# Nanobody substitutions against a phage terminase small subunit

The target was the P27 family phage terminase small subunit from *Finegoldia magna*, possibly a single domain of it.

Target sequence: MIKTKDIKKYLLDNVEEQDPVTLEKIDRYIEFVEVLQMLLNTVKEVGVTTVTTNATQKFTKANPALAEINKLNTQLLNIERSFKFKEKDIEVERVELI

Starting nanobody, numbered sequentially: QVQLQESGGGLVQAGGSLRLSCAASGSTISNRAMGWYRQAPGKEREFVAGIFPGGLTYYADSVKGRFTISRDNDTVYLQMNSLKPEDTAVYYCAASSGLLLLYELMVAYWGQGTQVTVSS

The predicted pose of the binder on its target:
């Protein structure tokens, strides 16, 4: 599994500028990836449903981590859309323009 | 809308090699993480390998050092070396919603799958 430090390095290397706002977004993005990983591990260990006991009754309901997983994934995508990445040149076009 | 079509699967002896290809059409995949998942009979689908839009690669521990993911324009590849019977599965190409492809929830588009069978 790729480590979050490697994801952070990738973002740092590929953003157009490392201004303070962009650096904060990268830190927040990494934090959200780490929290997402923990929540997904919780679902893997406990399951998508949980058993809750109230007095003498058992209840099965959705694992509360599922809602947070969806929320975090949406937030990750929103942060990703706000990054400005370096552009690549088209090699064929450069050869033609001598 | 992205459409993904895998090819290159088949039967191979243990220790052998295969190269899978995934052709993308409909929309560009240049800004998406791409990857491969696999599903063996009776098991859950599992992550195999991923590649960032900028080319950084990452792998499941079970395939690291044996498999190599790469990308070229609208095509993603999986070079599979030193194949084991445990690698027998249907292999799926996957396109992410965004920059990461670690979990199935991140997949926006799946390919149809290609069978890889490794005989002992």
């Amino acid at each position: 599994m790729i480590k979050t430090k490697d994801i952070k390095k990738y973002l740092l290397d590929n953003v157009e500028e490392q201004d303070p706002v962009t650096l904060e977004k990268i830190d927040r993005y990494i934090e959200f990836v780490e929290v997402l990983q923990m929540l997904l591990n919780t679902v893997k260990e406990v399951g998508v449903t949980t058993v809750t006991t109230n007095a003498t009754q058992k209840f099965t309901k959705a694992n509360p981590a599922l809602a947070e997983i969806n929320k975090l994934n949406t937030q990750l995508l929103n942060i990703e859309r706000s990054f400005k990445f370096k552009e690549k040149d088209i090699e064929v076009e450069r050869v033609e323009l001598i | 809308q992205v459409q993904l079509q895998e090819s290159g699967g088949g039967l191979v002896q243990a220790g052998g090699s295969l190269r899978l290809s995934c052709a993308a059409s409909g929309s560009t995949i240049s800004n998406r993480a791409m990857g491969w998942y696999r599903q063996a009979p009776g098991k859950e689908r599992e992550f195999v390998a991923g590649i960032f839009p900028g080319g950084l690669t990452y792998y499941a521990d079970s395939v690291k050092g044996r498999f190599t993911i790469s990308r070229d324009n609208d095509t993603v590849y999986l070079q599979m070396n030193s194949l084991k019977p445990e690698d027998t599965a249907v292999y799926y190409c996957a396109a992410s919603s965004g920059l990461l492809l670690l979990y199935e929830l991140m997949v926006a588009y799946w390919g149809q799958g290609t069978q890889v069978t490794v005989s002992s």

All structures and binding effects here are computed predictions, not laboratory measurements.

## CDR3 and the edge of CDR2

Round 1 tried Y103F in CDR3, and the predicted effect was neutral. The binder's Tyr103 had rested against target Gln37 and Leu40, whereas Phe103 lay against Leu36, Leu40 and Ile69. The hydroxyl seemed dispensable, but the starting design remained the incumbent.

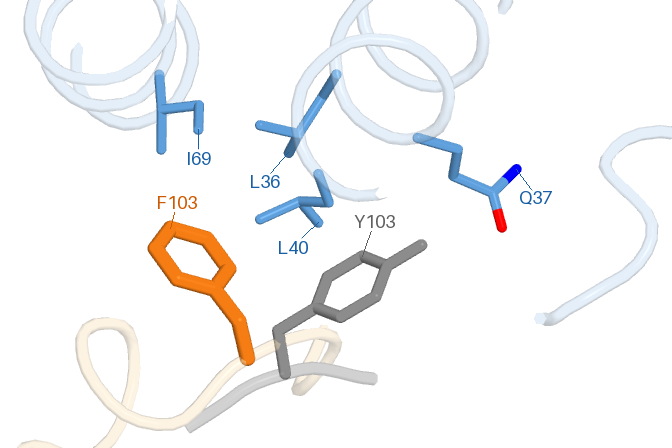
Y103F near target Leu36, Gln37, Leu40 and Ile69, with the old side chain gray, the new one orange and target residues blue. Each close-up shows one of several predicted models, with close polar atoms joined by dashes; the text goes by what most predictions agree on, which may be fewer bonds.

Round 2 combined G98I and L100V in CDR3, which the calculation strongly disfavored. Gly98 had grazed target Leu77 and Glu80, and Leu100 had packed against target Ile7 and Tyr29. The variant could not be placed reliably, leaving the responsible substitution unclear.

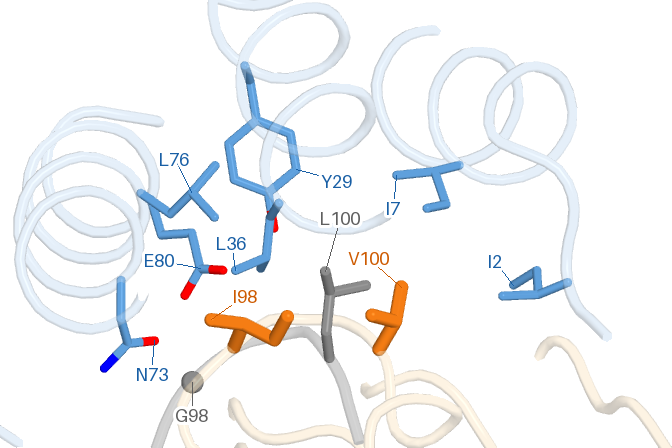
G98I and L100V with target Ile7, Tyr29, Leu76 and Glu80.

L56A, in round 3, made no appreciable predicted difference and was not kept. At this CDR2 position alanine still reached target Tyr10, as leucine had, suggesting that the contact needed little bulk.

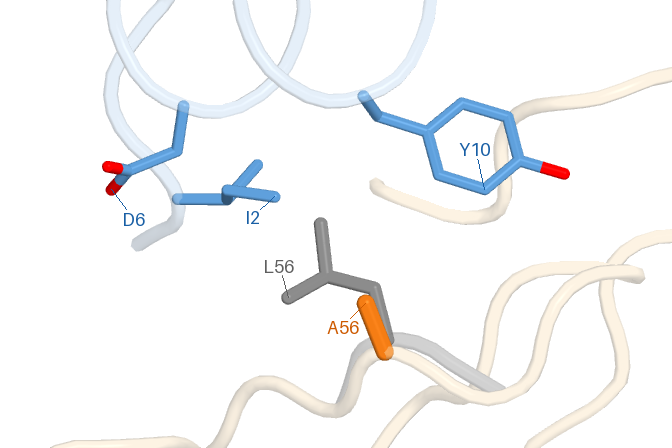
L56A beside target Ile2, Asp6 and Tyr10.

For L102A in round 4, the predicted effect was negative. Leu102 in CDR3 had lain against target Met1, which alanine only brushed. The binder's Tyr103 picked up Met1, but apparently did not make up for the lost hydrophobic packing.

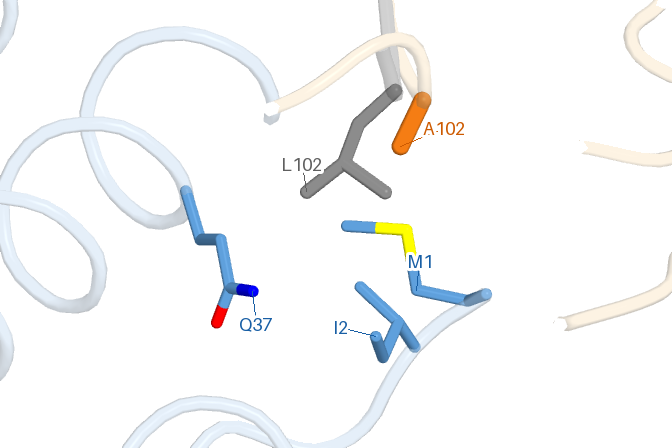
L102A with target Met1, Ile2 and Gln37.

Round 5 brought Y103T, which was favored by the calculation and became the incumbent. Threonine kept target Leu40 and gave up Gln37. The nanobody shifted: its Phe52 and Leu56 left target Tyr10 for Ile7 and Asp6, respectively, and its Gly54 lost a backbone hydrogen bond to Tyr10. These contacts offer no clear explanation, though a smaller side chain may have allowed better seating than either aromatic ring.

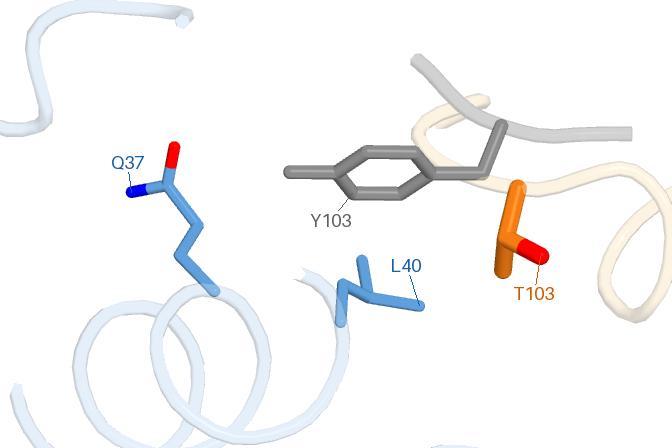
Y103T next to target Gln37 and Leu40.

## Both loops along the target's helices

The calculation heavily disfavored round 6, F52W with M106L. Phe52 in CDR2 had contacted target Ile2 and Ile7, while Met106 in CDR3 had skimmed target Leu36, Asn73 and Leu76. No dependable binding arrangement emerged. Either the larger indole or the branched leucine might have fitted poorly.

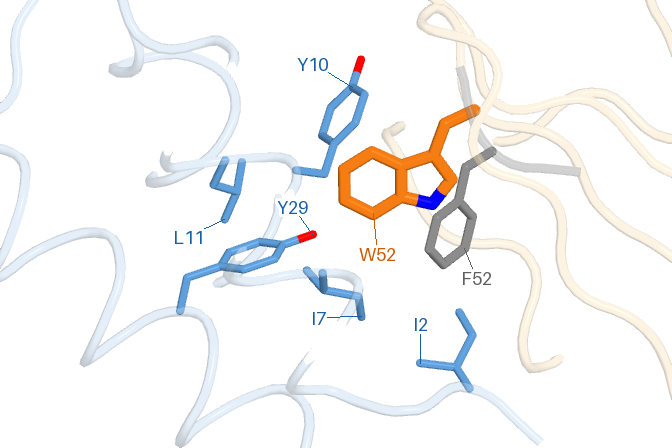
F52W among target Ile2, Ile7, Tyr10 and Tyr29.

Round 7 paired L56R with G98H, and the predicted effect was strongly negative. Arg56 exchanged leucine's contact with target Asp6 for packing on Tyr10 and a salt bridge to Asp13, but approached the like-charged Lys9. His98 hydrogen-bonded to target Asn73 and Glu80 and pressed against Leu76 and Leu77. The binder moved, and its Leu100 lost target Ile7. Charge repulsion or crowding could have outweighed the new bonds.

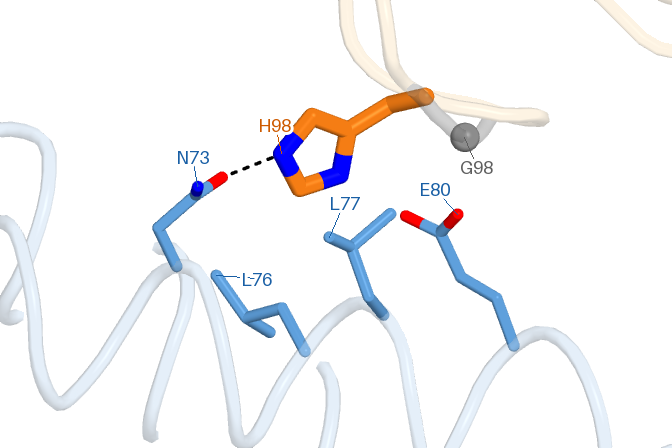
G98H with target Asn73, Leu76, Leu77 and Glu80.

L105G was disfavored in round 8. Leu105 in CDR3 had only lightly touched target Ile69, Asn70 and Asn73, and glycine made no lasting contact. Meanwhile, the binder's Phe52 traded target Ile2 for Tyr10. Even light hydrophobic cover may have mattered, or glycine may have loosened the loop.

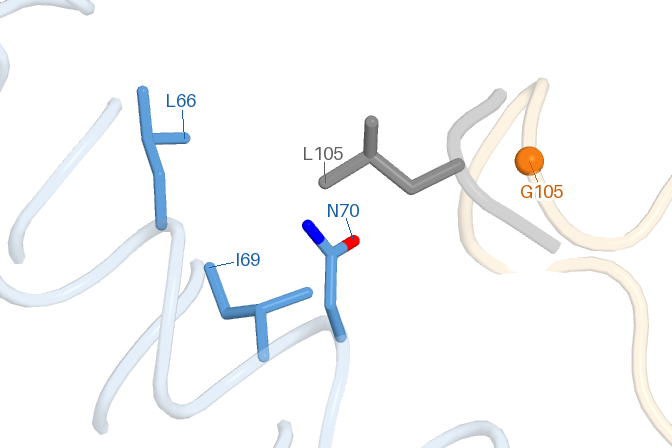
L105G near target Leu66, Ile69 and Asn70.

Round 9 tested L99F in CDR3, with an essentially neutral predicted effect. Phenylalanine preserved leucine's packing and backbone hydrogen bond with target Glu80 and also reached Leu11 and Phe85. However, the binder shifted and its Leu100 lost target Ile7, perhaps cancelling the gain. The incumbent stayed.

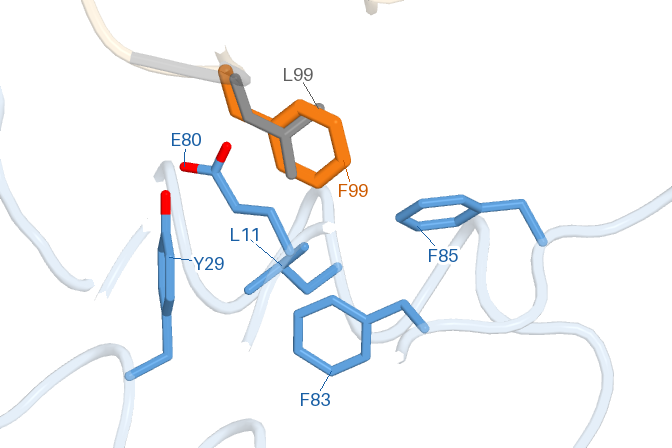
L99F among target Leu11, Glu80, Phe83 and Phe85.

The calculation was likewise indifferent to P53S in round 10, and proline was retained. Pro53 in CDR2 had rested on target Tyr10, which serine scarcely reached, so that contact probably contributed little.

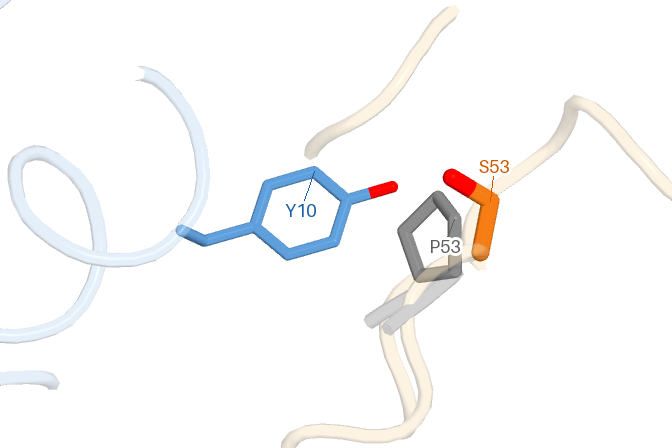
P53S beside target Tyr10.

## CDR3 around target Asn73 and Glu80

In round 11, G98N was strongly disfavored. Asparagine turned glycine's glancing contact with target Leu77 and Glu80 into packing, but the nanobody was displaced, its Leu56 losing target Asp6 and its Phe52 gaining Tyr10. This single substitution suggested that position 98 had little room or needed glycine's backbone flexibility, consistent with the isoleucine and histidine variants.

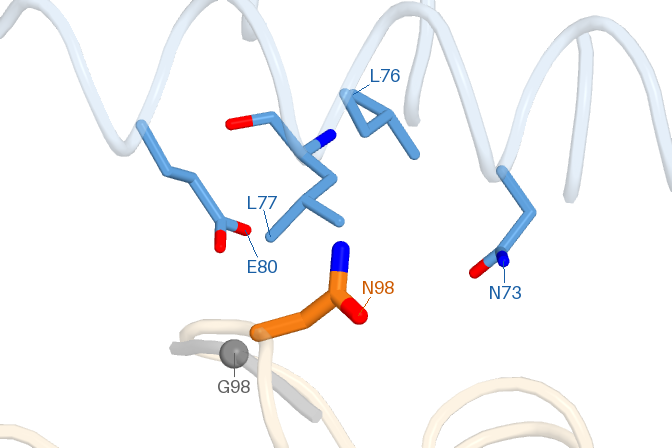
G98N with target Asn73, Leu76, Leu77 and Glu80.

Round 12 combined L99F with M106Q. The predicted effect was positive, and both entered the incumbent. Phe99 kept the backbone hydrogen bond to target Glu80 and added Phe85, although binder Leu100 again lost target Ile7. Gln106 packed against and hydrogen-bonded to target Asn73, which methionine had merely skimmed. Since L99F alone had been neutral, this amide pairing plausibly supplied the gain, alone or in cooperation with Phe99.

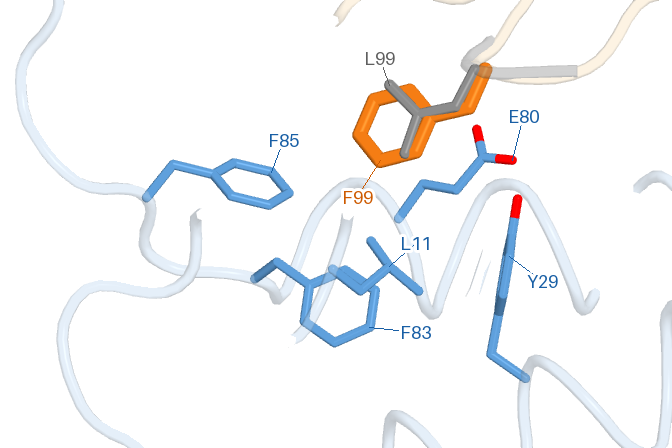
L99F with target Leu11, Tyr29, Glu80 and Phe85.

S97I left the prediction about level in round 13 and was not adopted. Serine and isoleucine at this CDR3 position both leaned on target Leu77, and the extra hydrophobic bulk apparently added nothing.

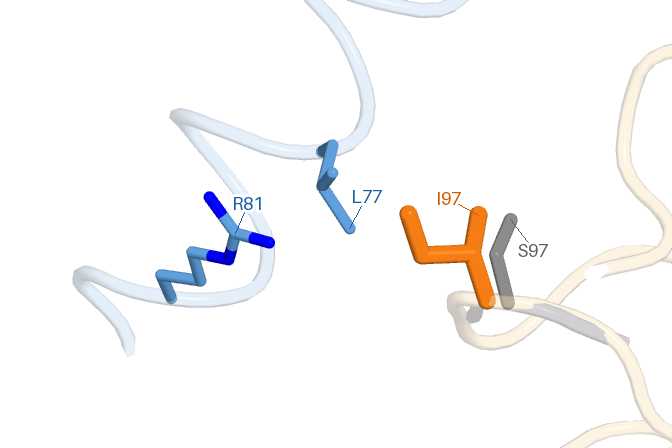
S97I near target Leu77 and Arg81.

For F99L with Q106L in round 14, the predicted effect was sharply negative. These replaced the ring against target Phe85 and the amide bonded to target Asn73, and the complex could no longer be modelled with confidence. Leu99 had served in earlier incumbents, so suspicion fell on Leu106, which also appeared in round 6 but was never tested alone.

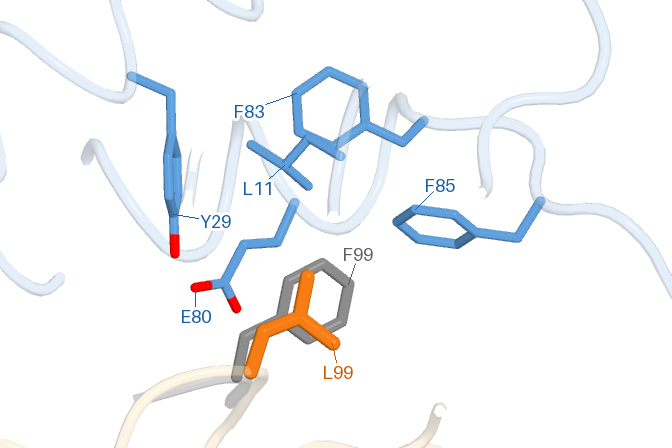
F99L with target Leu11, Tyr29, Glu80 and Phe85.

Round 15, F99G, was also severely disfavored by the calculation. Without the side chain that had packed on target Glu80 and Phe85, no credible placement was found. As both leucine and phenylalanine had been tolerated, position 99 seemed to need a substantial hydrophobic group.

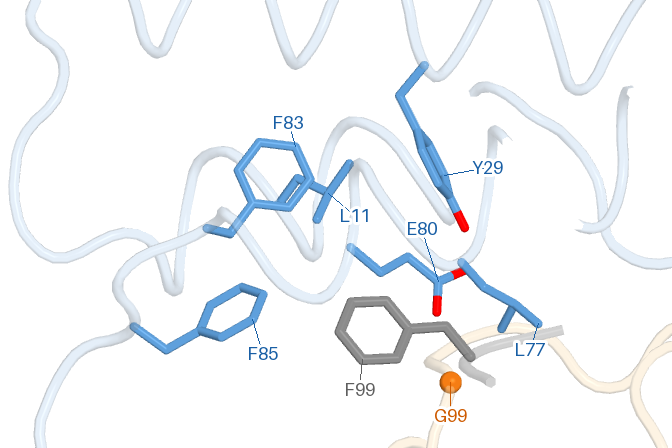
F99G among target Leu11, Glu80, Phe83 and Phe85.

## Contacts across the three loops

N31D and L100V together had a negative predicted effect in round 16. Neither residue at CDR1 position 31 held a steady target contact. Leu100 had packed on target Tyr29, whereas valine only grazed Ile7, Tyr29, Leu76 and Glu80. The binder shifted, its Leu102 gaining target Ile2 and Leu36 as its Leu56 lost Ile2. Valine's shorter reach was a plausible cause, though the added charge could not be excluded.

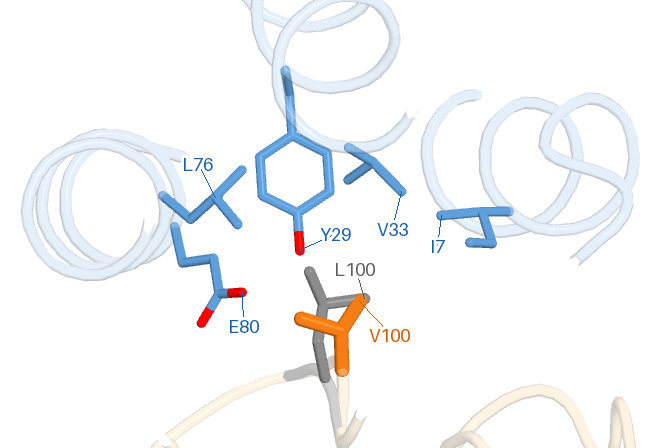
L100V with target Ile7, Tyr29, Leu76 and Glu80.

The calculation strongly disfavored Y58V with L105Q in round 17. Val58 in CDR2 retained tyrosine's contact with target Ile2. Gln105 replaced light contacts with target Leu66, Ile69 and Asn73 by hydrogen bonds to Asn70 and Asn73. The nanobody moved, and its Thr103 came off target Leu40. Lost hydrophobic packing may have outweighed the bonds, but the two substitutions were not separated.

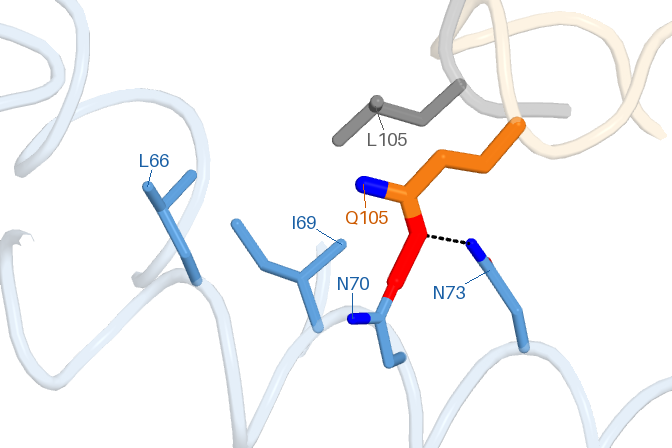
L105Q near target Leu66, Ile69, Asn70 and Asn73.

Round 18 introduced G54R in CDR2, which was strongly favored and became the incumbent. Glycine had hardly reached target Tyr10. Arginine made a backbone hydrogen bond to it, lay along target Tyr10, Asn14, Phe85 and Lys88, and hydrogen-bonded to the backbone of Lys86. Binder Leu56 traded target Asp6 for Tyr10, while binder Phe99 gained target Leu11 and Tyr29. The long side chain seemed to bridge helix and loop well enough to offset the nearby positive charge of Lys88.

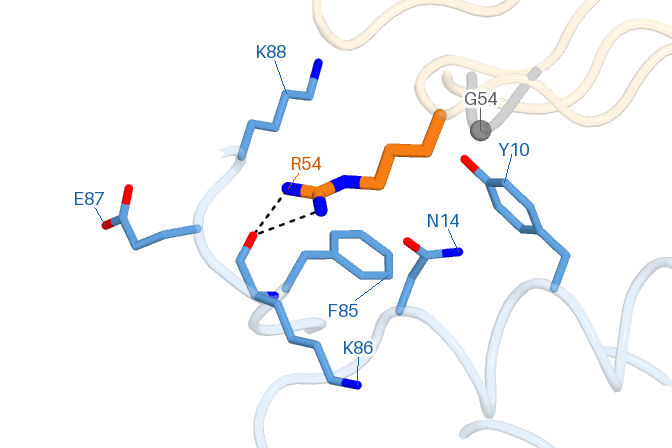
G54R with target Tyr10, Asn14, Phe85, Lys86 and Lys88.

## What the target wants from a binder

The best design carried G54R, L99F, Y103T and M106Q. It was strongly favored over the start, with a confidently predicted interface.

Final sequence: QVQLQESGGGLVQAGGSLRLSCAASGSTISNRAMGWYRQAPGKEREFVAGIFPRGLTYYADSVKGRFTISRDNDTVYLQMNSLKPEDTAVYYCAASSGFLLLTELQVAYWGQGTQVTVSS

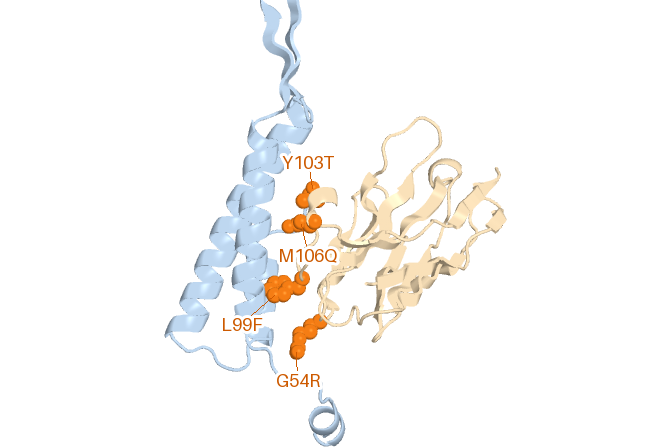
The final complex, with the target pale blue, the binder pale orange and side chains that differ from the start as orange spheres.

The predictions favored a large hydrophobic residue at binder position 99, where phenylalanine met target Leu11, Tyr29, Phe83 and Phe85 while its backbone bonded to Glu80. In CDR2, they favored arginine at 54, spanning target Tyr10 and the loop from Phe85 to Lys88, alongside binder Phe52, Leu56 and Tyr58 covering target Ile2. In CDR3, they preferred threonine to an aromatic ring at 103, against target Leu40, and supported glutamine at 106 as a partner for target Asn73.

Binder positions 53, 56 and 97 tolerated the single substitutions tried. The calculations argued against enlarging the binder's Gly98 or stripping the side chains from positions 99, 102 and 105. Leucine at 106 and valine at 100 also looked risky, though only in paired substitutions. Added hydrogen bonds did not guarantee better predicted binding: the variants that gained them at 98 and 105 shifted the nanobody and were strongly disfavored.